# Mutating a nanobody against a DUF2493 domain protein

The target was a DUF2493 domain-containing protein from Haliscomenobacter.

Target sequence: MKLLITGSRRATAQDYAGLVAAIQKYAPQASEILHGGAMGADQLAEQYARAQGLPVTVIRPDYTQWPAKVAPLKRNHQLVALADGVIALYKGKRKGGTAYTARLAQDAGKLLVELHDSGEYTPGEQLSMPI

Starting nanobody, numbered sequentially rather than by an antibody scheme: QVQLVESGGGSVQAGGSLRLSCAASGYTYDDYAMAWFRQAPGKGDERVAVIFTKSGNTNYADSVKGRFTISQDNAKNTVYLQMNSLKPEDTALYYCASADMDDNGDYYDNWGQGTQVTVSS

Predicted structure:
Amino acid sequence: MKLLITGSRRATAQDYAGLVAAIQKYAPQASEILHGGAMGADQLAEQYARAQGLPVTVIRPDYTQWPAKVAPLKRNHQLVALADGVIALYKGKRKGGTAYTARLAQDAGKLLVELHDSGEYTPGEQLSMPI
Amino acid sequence: QVQLVESGGGSVQAGGSLRLSCAASGYTYDDYAMAWFRQAPGKGDERVAVIFTKSGNTNYADSVKGRFTISQDNAKNTVYLQMNSLKPEDTALYYCASADMDDNGDYYDNWGQGTQVTVSS
Repeated sequence: MKLLITGSRRATAQDYAGLVAAIQKYAPQASEILHGGAMGADQLAEQYARAQGLPVTVIRPDYTQWPAKVAPLKRNHQLVALADGVIALYKGKRKGGTAYTARLAQDAGKLLVELHDSGEYTPGEQLSMPI
Repeated sequence: QVQLVESGGGSVQAGGSLRLSCAASGYTYDDYAMAWFRQAPGKGDERVAVIFTKSGNTNYADSVKGRFTISQDNAKNTVYLQMNSLKPEDTALYYCASADMDDNGDYYDNWGQGTQVTVSS
């Protein structure tokens, strides 16, 4: 299972345990980690992959092909297309590029887990589907 | 509502220097990412430099390391790009962007209109 991890720049070491717990609960068969190569949540994804000895695929925005406003969105389509499931880590409001990626996963009928801060997602806020 | 206004663009000969400014309004200035991008004619965009306003941490594109410096004046809500040893290939529309730290690290919420920099041989 290829697992995309995405989320906030504000994600820190305090969020790592919650991310690990969510992976173990919702995506225990994760065999490859995908991320965008940014700070915050993406660095926690890298940390998890290294700790588990999993292969990691990083796809960064291609500013040579796409305008700066669009390149991150195009990159997220590529990541969701490769992924079997997505974990999105929010700090603050469910908005922006993280929410866009979560919507792509939901529209594709893929596993989606949405986490707020360092805790497990509250009932009624989790968007996930059986795989 | 956040607004970003760039200034300081112009024409300069190769080897010269320019200082760009990006004035922000409508922020509660505390913790943002501020970036400079450039768009050269017939080329894609490039993220030139980023500053994280709370930590002061910076990052640069390889094409400008050692020549360009991003900095901030928190009292003025302004971010600067000092461009030294300019080359004709630095000719571009330079524009700033700001990002909410709560969002994904590649996304920017606000964009300026840009200021033109032209470097002649």

All structures and binding changes described here were computed predictions, not observations.

## The CDR loops around target R9 and R10

The first design combined Y29D, F52I and N104A, and it scored above the starting nanobody. In CDR3, A104 gave up the asparagine's hydrogen bond to target T6 but kept its backbone bond to target R9. Nearby, binder D106 no longer sat close to the like-charged target D42, which may have eased repulsion. In CDR2, I52 only grazed target M39, where phenylalanine had packed, and D29 in CDR1 made no lasting contact. No mutation could be credited alone, and all three entered the baseline, the best design so far.

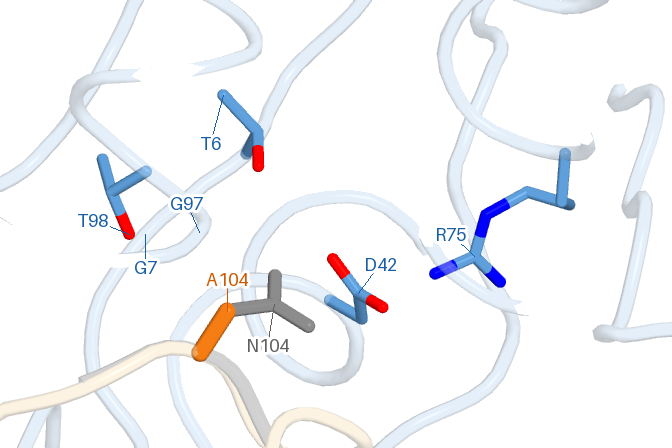
N104A is shown near target T6, D42 and G97, with the old side chain gray, the new one orange and target residues blue. Only one of the repeated predictions is pictured each time, with dashes for its possible hydrogen bonds; the description keeps to bonds found in a majority of the models.

D31P, I52Q, D100I and Y108M together gave a large predicted loss. Although Q52 lay against target M39, proline removed the salt bridge from CDR1 position 31 to target R10, and I100 and M108 lost touch with target R9. Binder M101 also lost its backbone bonds to target S8 and R9, suggesting that CDR3 had loosened from this target loop. The baseline was retained.

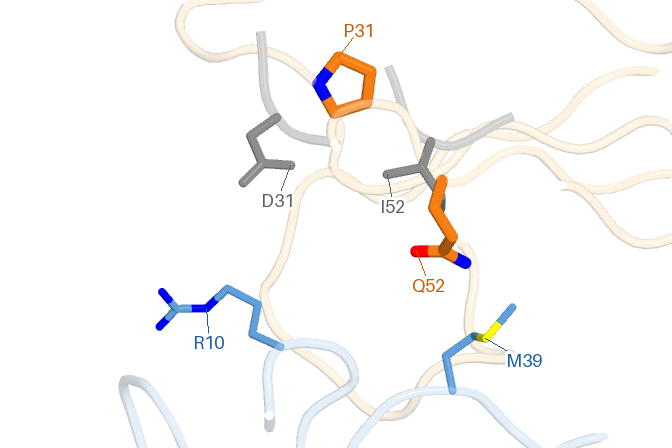
I52Q and D31P are shown with target M39 and R10.

The single mutation G105D scored far below the baseline. Glycine had bonded to target R9 through its backbone; aspartate kept that bond and added a side chain against target R9, A38 and M39. However, binder D100 and M101 lost backbone bonds to target R9. The added bulk probably fitted only by displacing the surrounding loop.

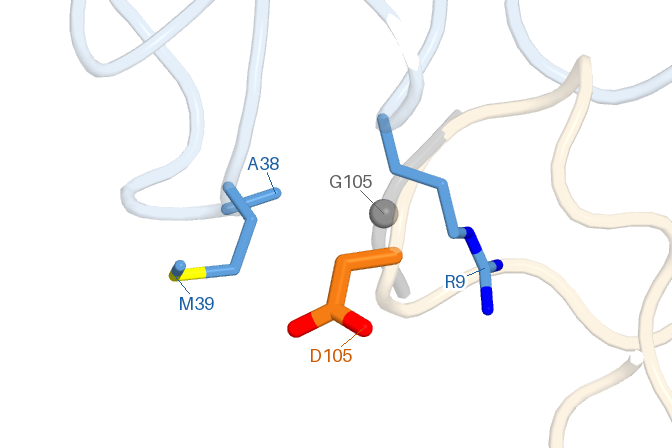
G105D is shown beside target R9, A38 and M39.

A design carrying D31E, D100E and G105P was far inferior to the baseline by the score. E31 preserved the salt bridge to target R10, and E100 added one to target K95. P105 pressed against target R9, A38 and M39 but lost the backbone bond to R9, as might be expected of a residue with no amide hydrogen. Binder M101 again lost its backbone pairing with target R9. The resemblance to G105D made proline the likeliest cause, though it was not tested alone.

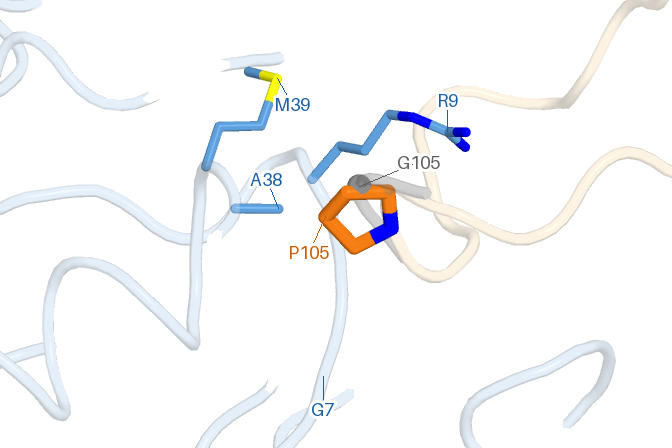
G105P is shown with target G7, R9, A38 and M39.

M101E, in CDR3, was predicted to be very harmful. Methionine had rested against target R9 and R10 while its backbone bonded to target S8, R9 and R10. Glutamate formed a salt bridge with R10 but lost those backbone bonds and the packing against R9. An attractive charge pair apparently could not replace a well-seated main chain.

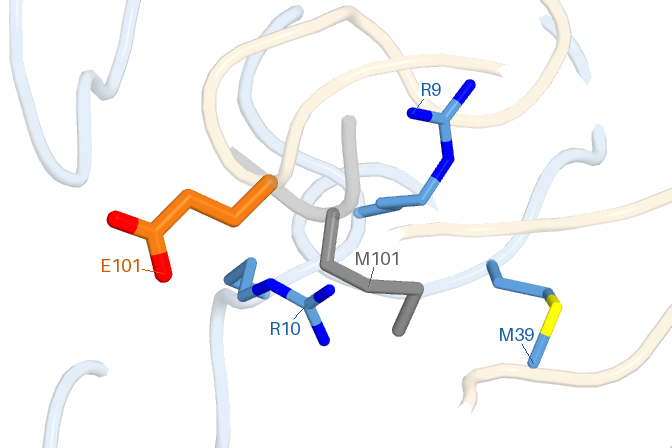
M101E is shown beside target R9, R10 and M39.

Combining D31T, D103E, A104P and D106T produced a large predicted loss against the baseline. The threonines removed salt bridges: T31 left target R10, and T106 made only a hydrogen bond to the charged target R75 while still touching target P61. E103 preserved the aspartate's contacts, and P104 added packing against target G97 and T98. The missing charge pairs offered a plausible explanation, but the four effects could not be separated.

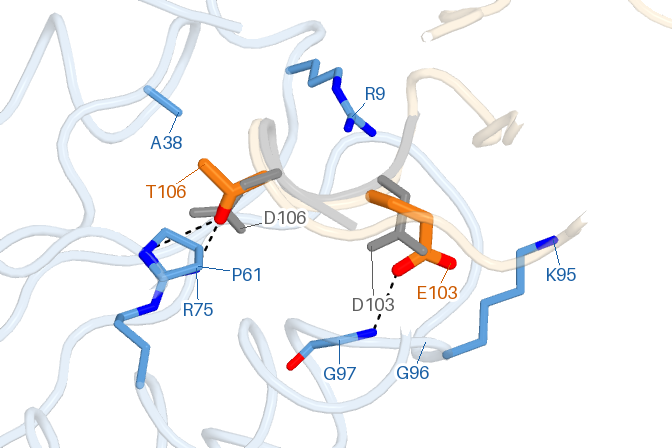
D103E and D106T are shown with target R9, P61, R75, G96 and G97.

## CDR3 from target K91 to the P72 helix

D102N was predicted to be helpful and joined the baseline. Asparagine kept the backbone bond to target S8 and the contact with target K91, while the salt bridge to target R10 became a hydrogen bond. Elsewhere, binder D103 gained a backbone bond to target R9 and binder D106 reached target P72, although binder Y107 withdrew from target P72 and N76. A neutral amide costs less to remove from water than a carboxylate, which may explain why giving up this salt bridge paid off.

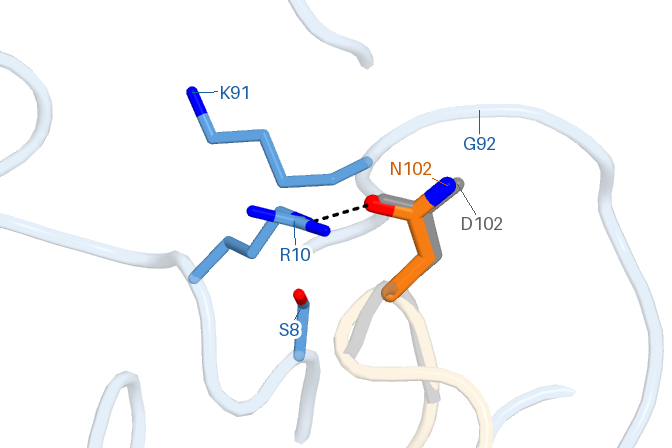
D102N is shown among target S8, R10, K91 and G92.

The design with D31Q, D103N, Y107F and Y108M was superior to that baseline by the score. Lacking the tyrosine hydroxyl, F107 added packing against target P72 and N76 while staying on L73 and G97, suggesting that a plain aromatic ring suited this partly nonpolar helix surface. N103 kept its bonds to the backbones of target R9 and G97 but lost the one to T98. Q31 gave up the salt bridge to target R10, and M108, like the tyrosine before it, only brushed target R9. All four mutations were carried forward, with their separate contributions unknown.

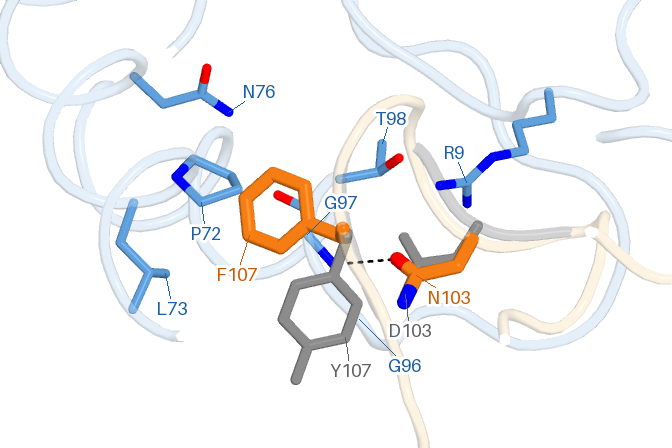
D103N and Y107F are shown with target R9, P72, L73, N76 and G97.

N102D, N103D, D106N and F107D together scored far below the new baseline. The nanobody shifted on the target. N106 lost the salt bridge to target R75 and bonded to the backbone of target G97 instead. D107 formed a salt bridge with target R9 but abandoned the ring's contacts with target L73, N76 and G97. Although the target site was rich in basic residues, a more acidic loop did not appear to compensate for the lost fit.

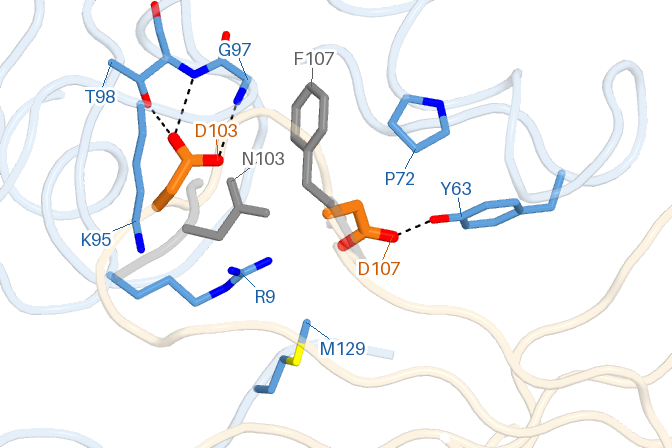
N103D and F107D are shown with target R9, Y63, P72, G97 and T98.

## CDR3 beside target M39 and R75

G105E brought a large predicted loss. Glycine had sat lightly among target G7, R9, A38 and R75, whereas glutamate lay against target R9 and M39 and bonded to the M39 backbone. Meanwhile, binder M101 lost contact with target M39, and binder N102 lost its backbone bond to target S8. As with aspartate and proline, a larger residue at position 105 seemed to gain contacts at its neighbours' expense.

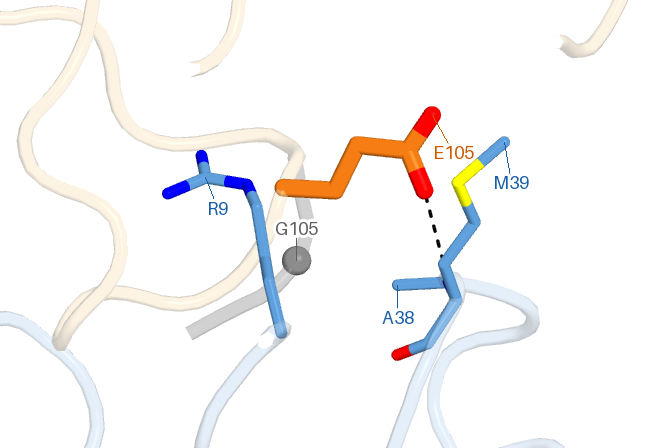
G105E is shown beside target R9, A38 and M39.

M101I was inferior to the baseline by the score. Isoleucine still lay against target R9 and R10 and paired with the R10 backbone, but it lost contact with target M39 and the backbone bonds to target S8 and R9. Hydrophobic character alone therefore seemed insufficient, and methionine's long, unbranched shape probably mattered too. The penalty was milder than that of M101E, which had preserved less of this arrangement.

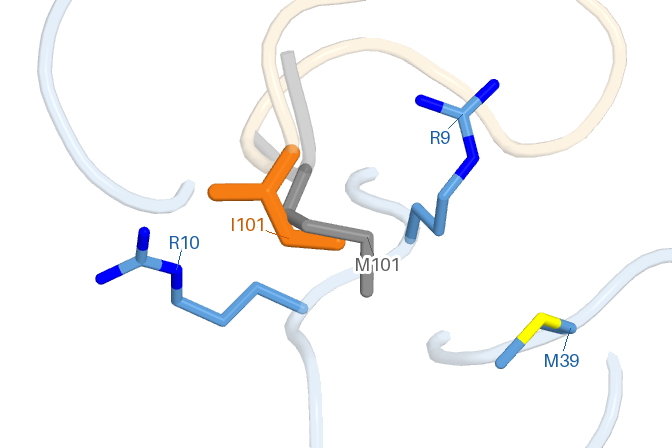
M101I is shown with target R9, R10 and M39.

The combination of I52P, A99H and D106L was predicted to be very harmful. This nanobody could not be placed reliably on the target, so its contacts were unknown. In the baseline, I52 had rested on target M39, A99 had grazed target R9, and D106 had paired with target R75. Leucine could not supply that charge, but a proline in CDR2 or a bulkier residue at position 99 might also have contributed.

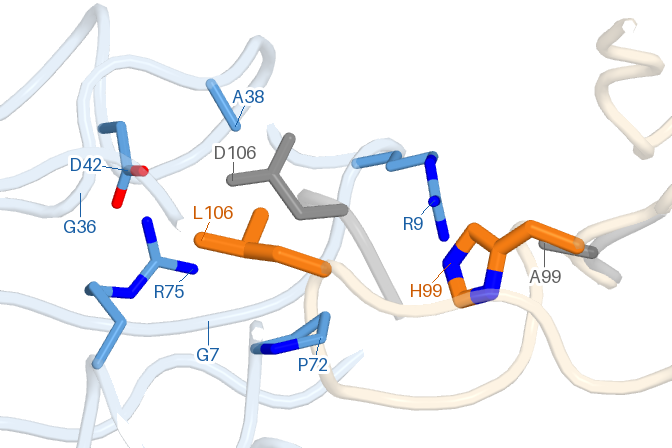
D106L and A99H are laid onto the baseline's pose, near target R9, A38, D42, P72 and R75.

With D106V alone, the design scored far below the baseline. Again, no dependable binding arrangement emerged. Aspartate had fitted against target P61 and P72 while forming its salt bridge to target R75. Valine offered a branched, nonpolar group to that arginine, and the result suggested that the aspartate was an anchor for the loop.

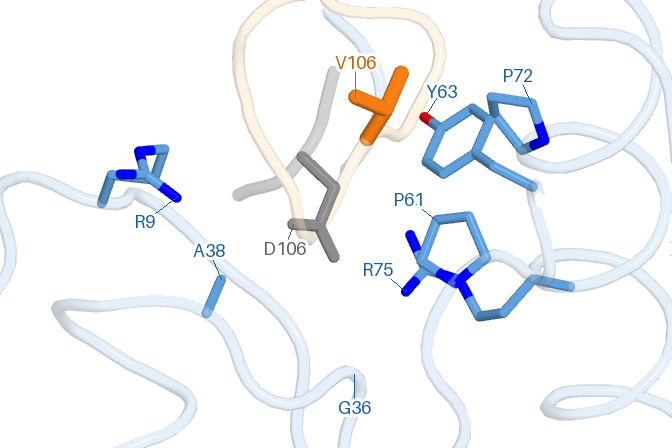
D106V is shown with target A38, P61, Y63, P72 and R75.

## CDR3 around target G97 and N76

A design with N102D, N103Q, D106E and F107Y gave a large predicted loss. Most contacts survived: Q103 bonded to the same target backbone positions, and E106 still paired with target R75, though it exchanged target P72 for A38. D102 regained its salt bridge to target R10 and Y107 bonded to target N76, while binder M101 left target M39. These contacts did not readily explain so large a loss, although N102D undid a mutation that had been favorable alone.

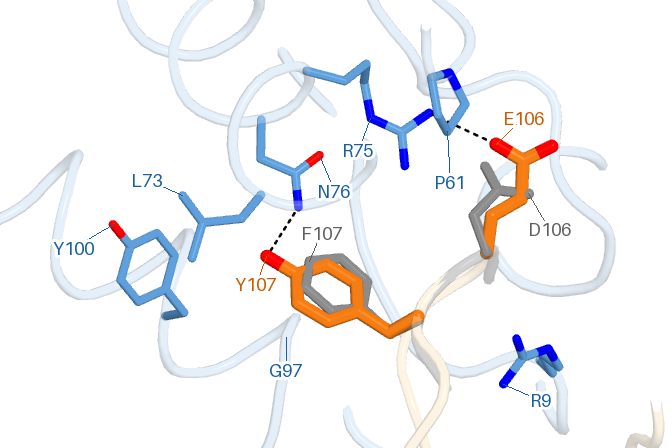
F107Y and D106E are shown with target P61, L73, R75, N76 and G97.

N102D, N103D and F107Y, made together, scored far below the baseline. D102 again paired with target R10, and D103 added contact with target G96. However, Y107 lost the packing against target P72 and N76, binder D106 left target P72, and binder M101 left target M39. Extra charge and a hydroxyl appeared to be a poor exchange for close packing.

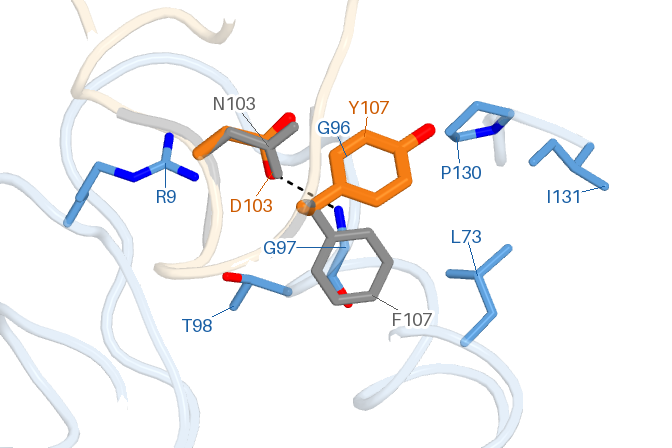
F107Y and N103D are shown with target R9, L73, G96, G97 and T98.

The set N103D, F107Y and M108Y was predicted to be harmful. D103 again touched target G96, Y107 hydrogen-bonded to target N76, and Y108 only skimmed target R9. Binder M101 and D106 once more lost their packing against target M39 and P72, respectively. The penalty was smaller than in the preceding design, consistent with a benefit from keeping N102, though position 108 also differed. Because Q31 remained, the result also implied that D31Q alone did not account for the earlier four-mutation gain.

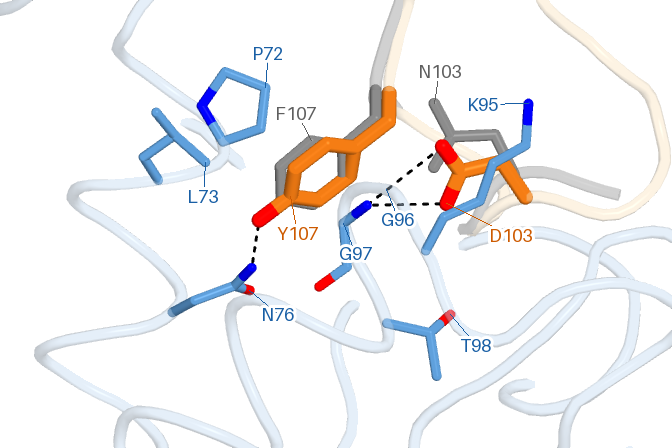
F107Y and N103D are shown with target P72, L73, N76, K95 and G96.

## The whole interface

The best design overall was the eighth, which carried Y29D, D31Q, F52I, D102N, D103N, N104A, Y107F and Y108M and scored far above the starting nanobody.

Final sequence: QVQLVESGGGSVQAGGSLRLSCAASGYTDDQYAMAWFRQAPGKGDERVAVIITKSGNTNYADSVKGRFTISQDNAKNTVYLQMNSLKPEDTALYYCASADMNNAGDFMDNWGQGTQVTVSS

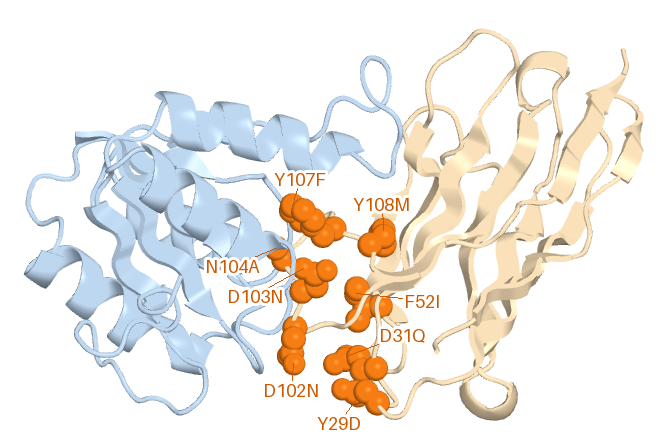
The final complex is shown with the target pale blue, the binder pale orange and the side chains that differ from the start as orange spheres.

In this confidently predicted interface, CDR3 made most of the contacts. Around it, binder D29 paired with target R10, A33 rested on target R9, and I52 met target M39. The framework residues F37, D45, R47 and W111 together covered target Y63, A68 and K69, but were never mutated.

The predictions favored a CDR3 whose backbone bonded closely to target S8, R9 and R10. They preferred a long, flexible methionine at binder position 101, a neutral asparagine at 102, glycine at 105, and aspartate at 106 facing target R75. Alanine at 104, asparagine at 103 beside target G97, and phenylalanine at 107 against the target's P72 helix were also favored, though only in combinations. The predictions argued against adding a side chain at 105, putting charge or branching at 101, making 106 nonpolar, or adding acidic residues simply because the target offered arginines and lysines.